# A minibinder for a putative terminase ATPase subunit

The target is the putative ATPase subunit of terminase (GpP-like) from Alistipes.

Target sequence: MAKQTKKPRTKRELDVLRDYAFRLYLSGETQKIIAAKTDLTEATISKWANEDNWERQRKEQSTSTIALVNSLMLAAKKISELIIAKLNKGETDNIDAITKLSDNIAKVMASAKRIAKGITKDEVIDVIIDLEQWLMQRMETDDELTPELISTINKYHKKYIEYISAQEA

Starting binder: MKKKKTKAEILKEFSEKHDSAWQRAYKKNGGKISKKIASKFVQINLSFLKAFAHSPDSEEVEKVLKKLVKELEKL

Modelled complex:
């Protein structure tokens, strides 16, 4: 035994490491790299990935992000309605609380916008590449995928890429 | 005056040349393109998109454009 590595970690410390490892996994790191960065074994990382369904969550990340943004927007709408209702009744004795709530909504909306950004332009183009590659292979056996249809798809994919590229300016 | 092209200008140039090459091949083949020829057009499109998305600067993308335009001329 070349080195003593056994230092008991508290449950709280392990929970922090588990969340950190999860965030690394969502960002695309391999389990080997995650183990190295957390000073844990690959067996531990693999156990957590399986127990917590990390791969499913990575695949659902975009959908979950959209759902979170939609929920935050709905909450902001409901709070705005309550504020308007209070003002219409002349109930202004809680102006400080209303102001703090408005500030919190603005912070939550700023965070939701950062989260909703999710997919980069380069990731969108990679999905388009995979789709066109799949369509090309399917054209071999699917008579509905005519050369003319594929040409039109190629043209509009390029137009869409031009569109999203212009938005970055 | 010669000016370095942006990636956006290179994309637009590729789009026009790819579409033009398709139309020339379509006319040359009597208004019908085989699945084999269509696959070659798709492969050229994919090669460009990969370079466009992943190359570090416009000079590398333009080198790929020039290579692929030559391939389009063979179709």
């Amino acid at each position: 035994m070349a080195k003593q590595t056994k230092k008991p970690r508290t449950k709280r410390e392990l929970d922090v490491l588990r969340d950190y490892a999860f965030r690394l996994y969502l960002s695309g790191e391999t389990q080997k790299i995650i183990a190295a960065k957390t000073d844990l074994t690959e067996a531990t990382i693999s156990k957590w990935a399986n127990e917590d369904n990390w791969e499913r969550q990575r695949k659902e990340q975009s959908t979950s992000t959209i759902a979170l943004v939609n929920s935050l927007m709905l909450a902001a709408k409901k709070i705005s309605e309550l504020i308007i209702a209070k003002l219409n009744k002349g109930e202004t004795d809680n102006i400080d609380a209303i102001t703090k709530l408005s500030d919190n909504i603005a912070k939550v909306m700023a965070s939701a916008k950062r989260i909703a950004k999710g997919i980069t332009k380069d990731e969108v183009i990679d999905v388009i590449i995979d789709l066109e590659q799949w369509l090309m292979q399917r054209m071999e056996t699917d008579d509905e995928l005519t050369p003319e249809l594929i040409s039109t798809i190629n043209k509009y994919h390029k137009k869409y890429i031009e569109y999203i590229s212009a938005q970055e300016a | 005056m010669k000016k370095k092209k942006t990636k956006a200008e290179i994309l637009k140039e590729f789009s026009e040349k790819h579409d033009s090459a398709w139309q020339r091949a379509y006319k040359k083949n009597g208004g019908k393109i085989s699945k084999k020829i269509a696959s070659k057009f798709v492969q050229i499109n994919l090669s460009f998109l990969k370079a466009f998305a992943h190359s570090p600067d416009s000079e590398e993308v333009e080198k790929v454009l020039k290579k692929l335009v030559k391939e389009l001329e063979k179709l």

All structures here are computed, and the effect of each mutation is inferred from the predicted interface rather than measured.

## Helix 2 and the target's isoleucines

Under the first step, H18W+L49V, predicted binding to the target is worse. On binder helix 1, H18 hydrogen-bonds to target K158, and tryptophan trades that bond for packing against target S151, N154 and K158. On helix 2, V49 still reaches target I129 and I161, with a smaller side chain. Either mutation could be responsible, and the starting design remains the baseline.

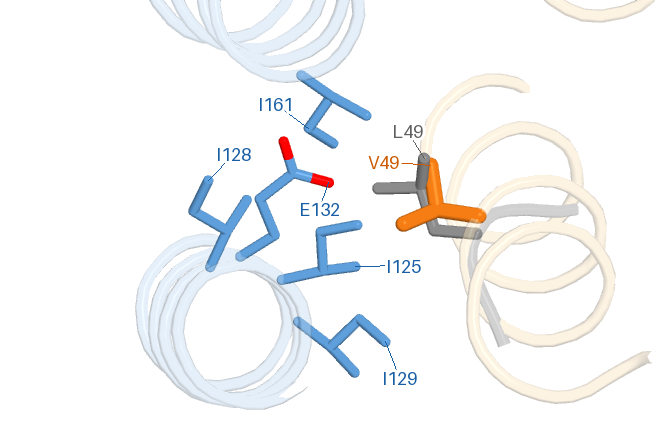
L49V beside target I125, I129 and I161, with the old side chain gray, the new one orange and target residues blue. Here and below, any dashes link polar atoms that lie close in one sampled model; only those that persist from model to model count as bonds in the text.

The effect of A38I+L49A on modelled engagement is a large reduction. Alanine at 49 touches target I129 but no longer spans the gap to I161. Isoleucine at 38, though larger than alanine, keeps target P147 and loses M139. Binder F14, W22 and Y26 also lose contacts, suggesting that the disturbance spreads to helix 1.

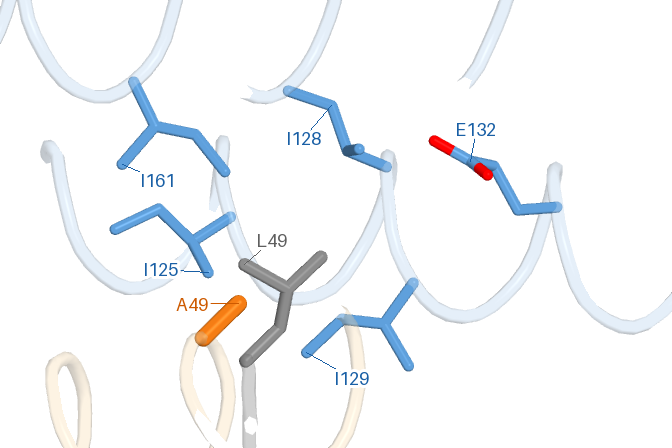
L49A near target I129 and I161.

For L49F+A53Y, the computed verdict is a heavy loss. Binder L49 and A53 lie against the hydrophobic patch of target I125, I129 and I161. Two aromatic rings may overcrowd it, but the mutant cannot be placed on the target reliably, so this remains conjecture.

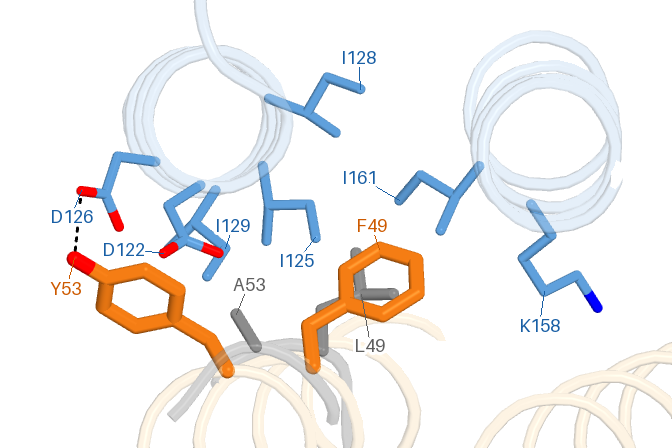
L49F+A53Y with target I125, I129 and I161.

## Along both helices

Under L11F+L46I, predicted binding is better. Phenylalanine on helix 1 keeps the leucine's contacts with target I161 and E162 and adds K158, whose long aliphatic stem suits a flat ring. On helix 2, I46 retains target Q133 and exchanges I129 for E132. The gain belongs to the pair, comes despite a lost hydrogen bond from binder N45 to target K158, and sets a new baseline.

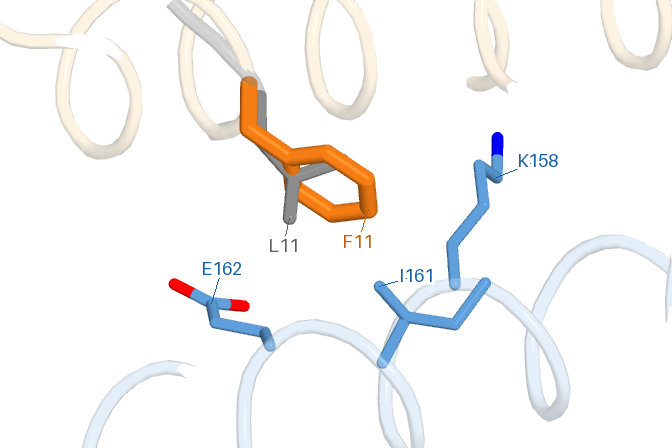
L11F beside target K158, I161 and E162.

With Y26N+F41Y, modelled engagement falls far below the baseline. Binder Y26 rests on target E148, whereas the shorter asparagine finds no lasting partner. Y41 packs against target S151 and N154, where phenylalanine only grazed N154. That addition apparently cannot offset the losses, which include the hydrogen bond from binder K35 to the backbone of target M139.

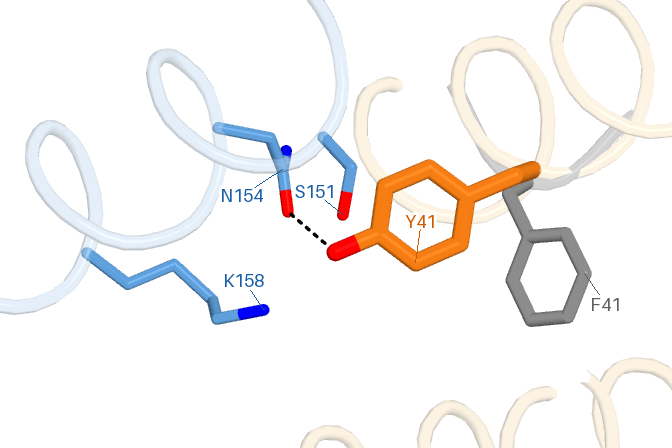
F41Y near target S151, N154 and K158.

The next step, N45Q+F52Y, brings a predicted gain. One extra methylene lets the amide at 45 keep its hydrogen bond to target E132 while bonding to K158 and the backbone of N154. Y52 stays on target I125 and, although it loses I161, offers its hydroxyl to S165. Both mutations plausibly help by reaching polar partners, and both enter the baseline.

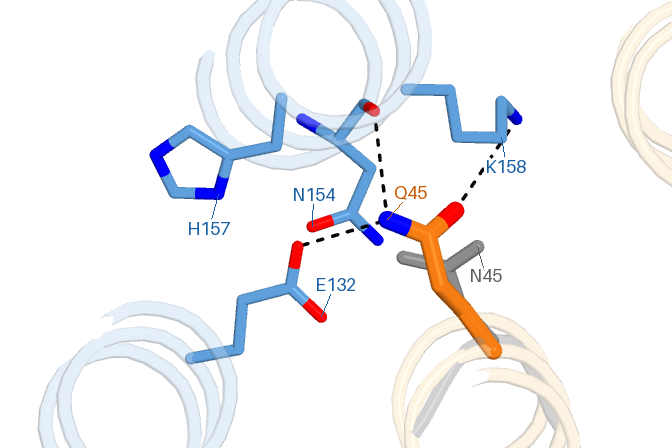
N45Q among target E132, N154, H157 and K158.

Under A8L+K12R+V42T, binding is again expected to be better. Leucine extends helix 1's footprint to target S165 and A166, which alanine did not steadily touch. R12 forms a salt bridge with target E162, which lysine only brushed. Threonine, similar in shape to valine, preserves packing on target E132 and M136 and adds a hydrogen bond to N154. Binder Y52 also picks up target I161. All three mutations are carried forward, their separate shares unknown.

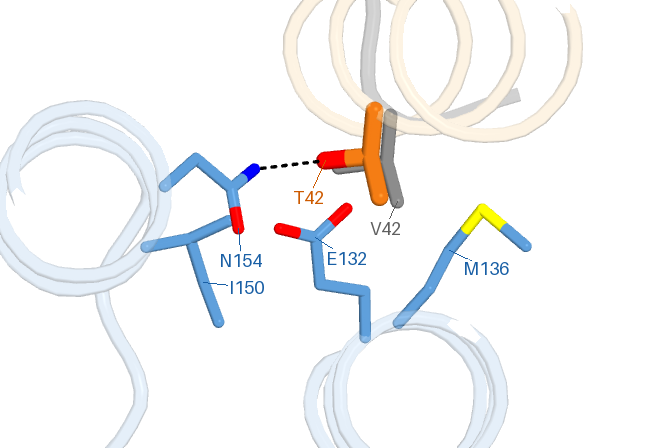
V42T beside target E132, M136 and N154.

## Helix 1 and the patch around target I161

The effect of L8F+F11T+S39A on modelled engagement is a steep decline. F8 adds target E162 to the leucine's contacts, and A39 still meets target M136. The small, polar T11, however, loses target K158 and only skims I161 and E162. Removing the ring is the likeliest cause, though it is not tested alone.

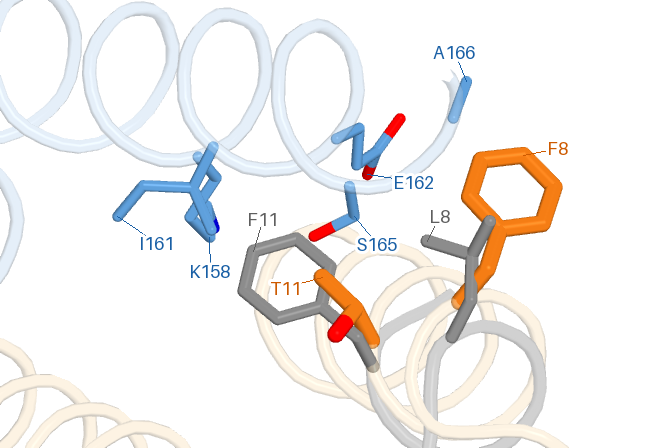
L8F+F11T facing target K158, I161, E162, S165 and A166.

For F11W+D19W, the computed verdict is a loss. W11 keeps all the phenylalanine's partners and adds a hydrogen bond to the backbone of target K158. W19 packs on target K155 but gives up the aspartate's salt bridge to K158. The missing charge pair may outweigh the additions, or the larger ring at 11 may fit less well.

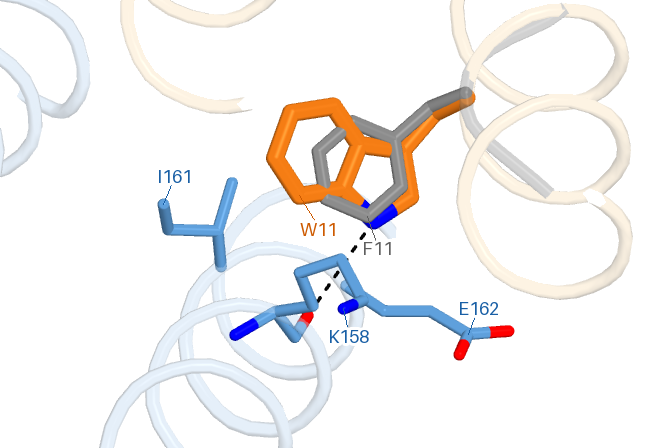
F11W near target K158, I161 and E162, with the old binder laid onto the new pose.

Under L8R+L49I, predicted binding is worse. R8 still meets target S165 and A166, and I49 still meets I129 and I161. Only the packing of binder R12 on target E162 disappears, so the contacts explain little. A charge at 8, or branching close to the backbone at 49, may suit these surfaces less than leucine does.

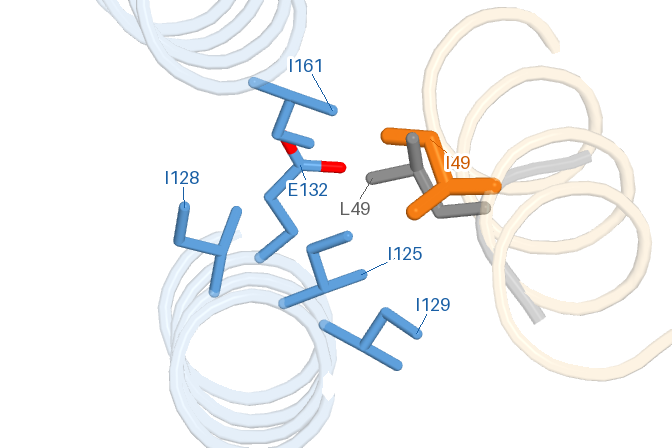
L49I among target I125, I129 and I161.

## The polar center and the rim

With Y26R+Q45Y, modelled engagement is reduced. Arginine, like asparagine earlier, fails to hold target E148. Y45 retains the glutamine's packing and its hydrogen bond to target E132, but loses the bonds to K158 and the N154 backbone. A hydroxyl on a rigid ring probably cannot serve these partners as a flexible amide does.

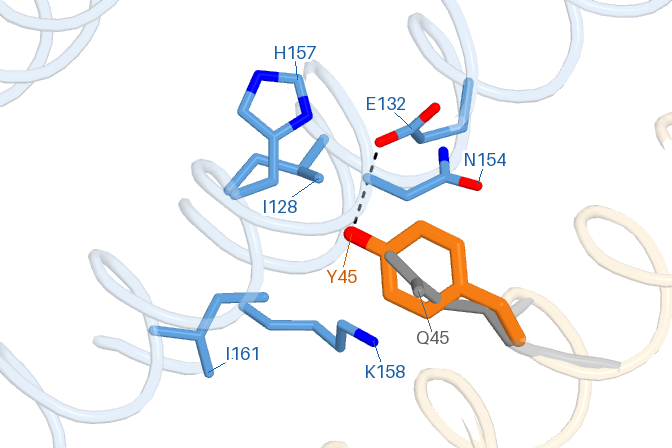
Q45Y beside target E132, N154 and K158.

T42R+H54Y registers a large predicted loss. R42 keeps target M136 and the hydrogen bond to N154, but leaves E132 for L135 and I150, placing a charge among hydrophobic groups. Y54 preserves the histidine's hydrogen bond to target D126 and also reaches the target's Y20, L24 and S27. Binder K35 and S39 lose packing, so the added bulk may unseat helix 2.

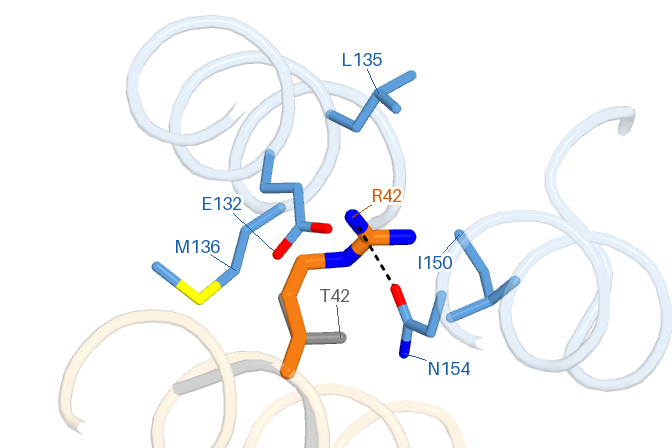
T42R near target E132, L135, M136, I150 and N154, with the old binder laid onto the new pose.

Under R12F+W22E, predicted binding is essentially unaffected, and the baseline stands. F12 touches target E162 without the salt bridge, while E22 keeps the tryptophan's hold on target S151 but loses P147. New hydrogen bonds may compensate: binder S15 bonds to target E162, and binder Y26 to target S151 and the P147 backbone.

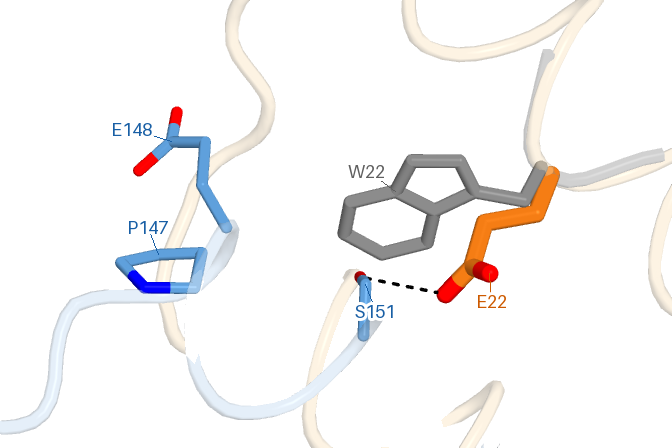
W22E near target P147, E148 and S151.

## The flanks of the interface

The effect of D19E+Y52L on modelled engagement is a reduction. Glutamate preserves the salt bridge to target K158 and adds packing on K155 and K158. Leucine at 52 keeps target I125 but loses I161 and the hydrogen bond to S165, making it the more likely culprit.

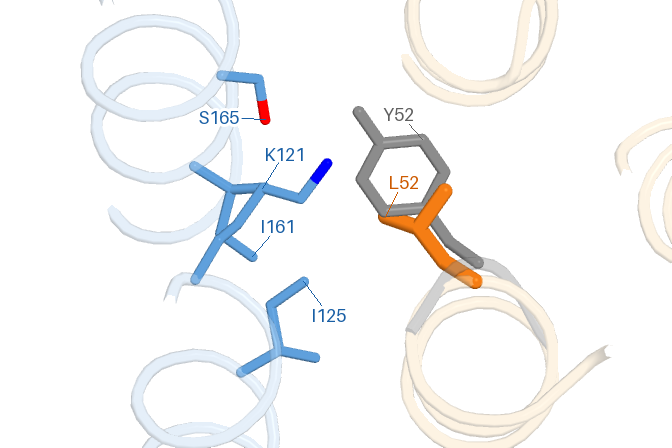
Y52L near target I125, I161 and S165.

For L8Y+I46N, the computed verdict is a loss. Y8, like F8 before it, adds target E162 to S165 and A166. N46 gives up packing on target E132 and Q133 for contact with I129 and a hydrogen bond to E132. That bond may be poor payment for the isoleucine's nonpolar surface, although the ring at 8 could share the blame.

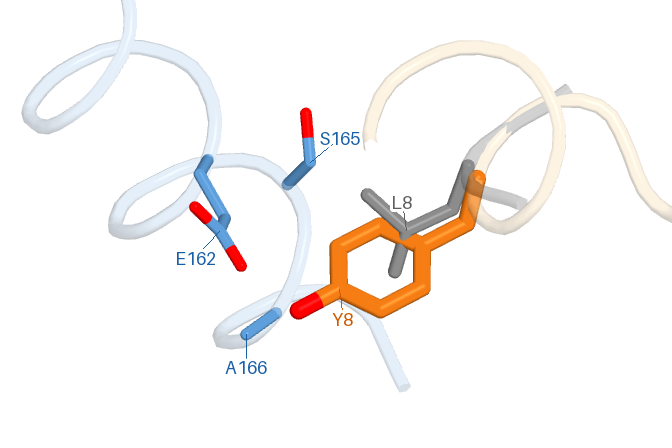
L8Y beside target E162, S165 and A166.

Under F11Q+R12E, binding is expected to be worse. Q11 still touches target I161 and E162 and bonds to the K158 backbone, but loses the ring's packing on K158. E12 replaces the salt bridge with a like charge beside target E162. Since that bridge was lost earlier without net harm, repulsion or the missing ring seems the better explanation.

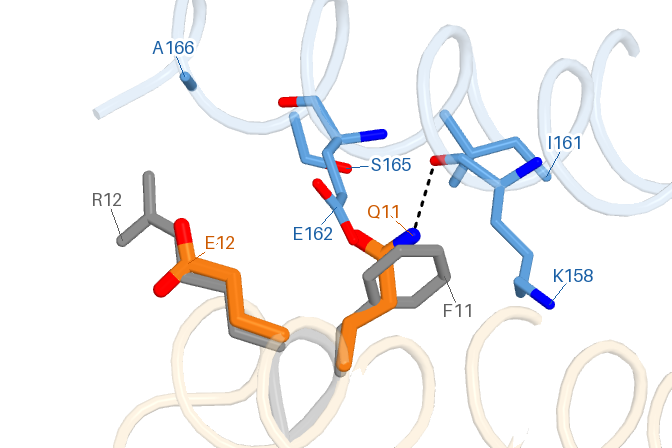
F11Q+R12E facing target K158, I161 and E162.

With D19A+L49T, modelled engagement falls below the baseline. Alanine at 19 loses the salt bridge to target K158 and finds no substitute. Threonine at 49 keeps target I129 but loses I161, and brings a hydroxyl to a hydrophobic patch. Both changes plausibly cost something.

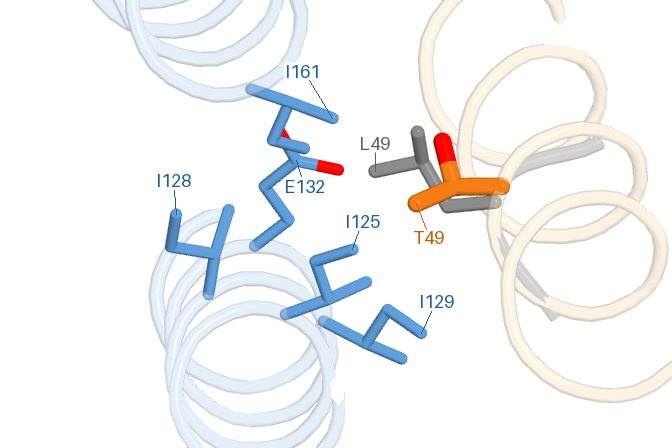
L49T near target I129 and I161.

## What the target wants

The best design carries A8L+L11F+K12R+V42T+N45Q+L46I+F52Y. It has a confidently modelled interface and is predicted to bind far better than the start.

Final binder: MKKKKTKLEIFREFSEKHDSAWQRAYKKNGGKISKKIASKFTQIQISFLKAYAHSPDSEEVEKVLKKLVKELEKL

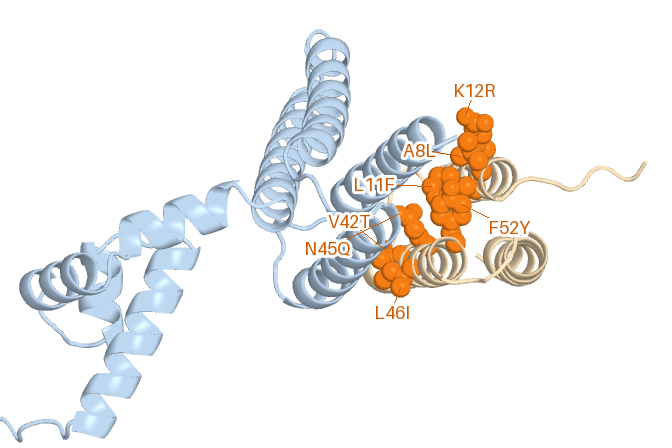
The final complex, with the target pale blue, the binder pale orange and side chains that differ from the start as orange spheres.

Because every step combines mutations, preferences at single positions are inferences. The predictions favor closely fitted nonpolar groups around target I125, I129 and I161: leucine at binder position 49, phenylalanine at 11, alanine at 53, and tyrosine at 52, which also bonds to target S165. Every step replacing L49 fares worse, whether the substitute is smaller, larger or an isomer. Binder L8 and I46 extend the packing.

At the polar center, formed by target E132, N154 and K158, the predictions favor a flexible amide at binder 45, a compact threonine at 42, and H18 and D19 as partners for target K158. At the rim, they favor keeping binder Y26 against target E148, while binder 12 and 22 appear more tolerant.

They argue against bulk at binder 38, 42 and 53, small or polar residues at 11 and 49, and an acid facing target E162. Extra contacts alone are a poor guide: the favored designs add hydrogen bonds while largely preserving the packing beneath them.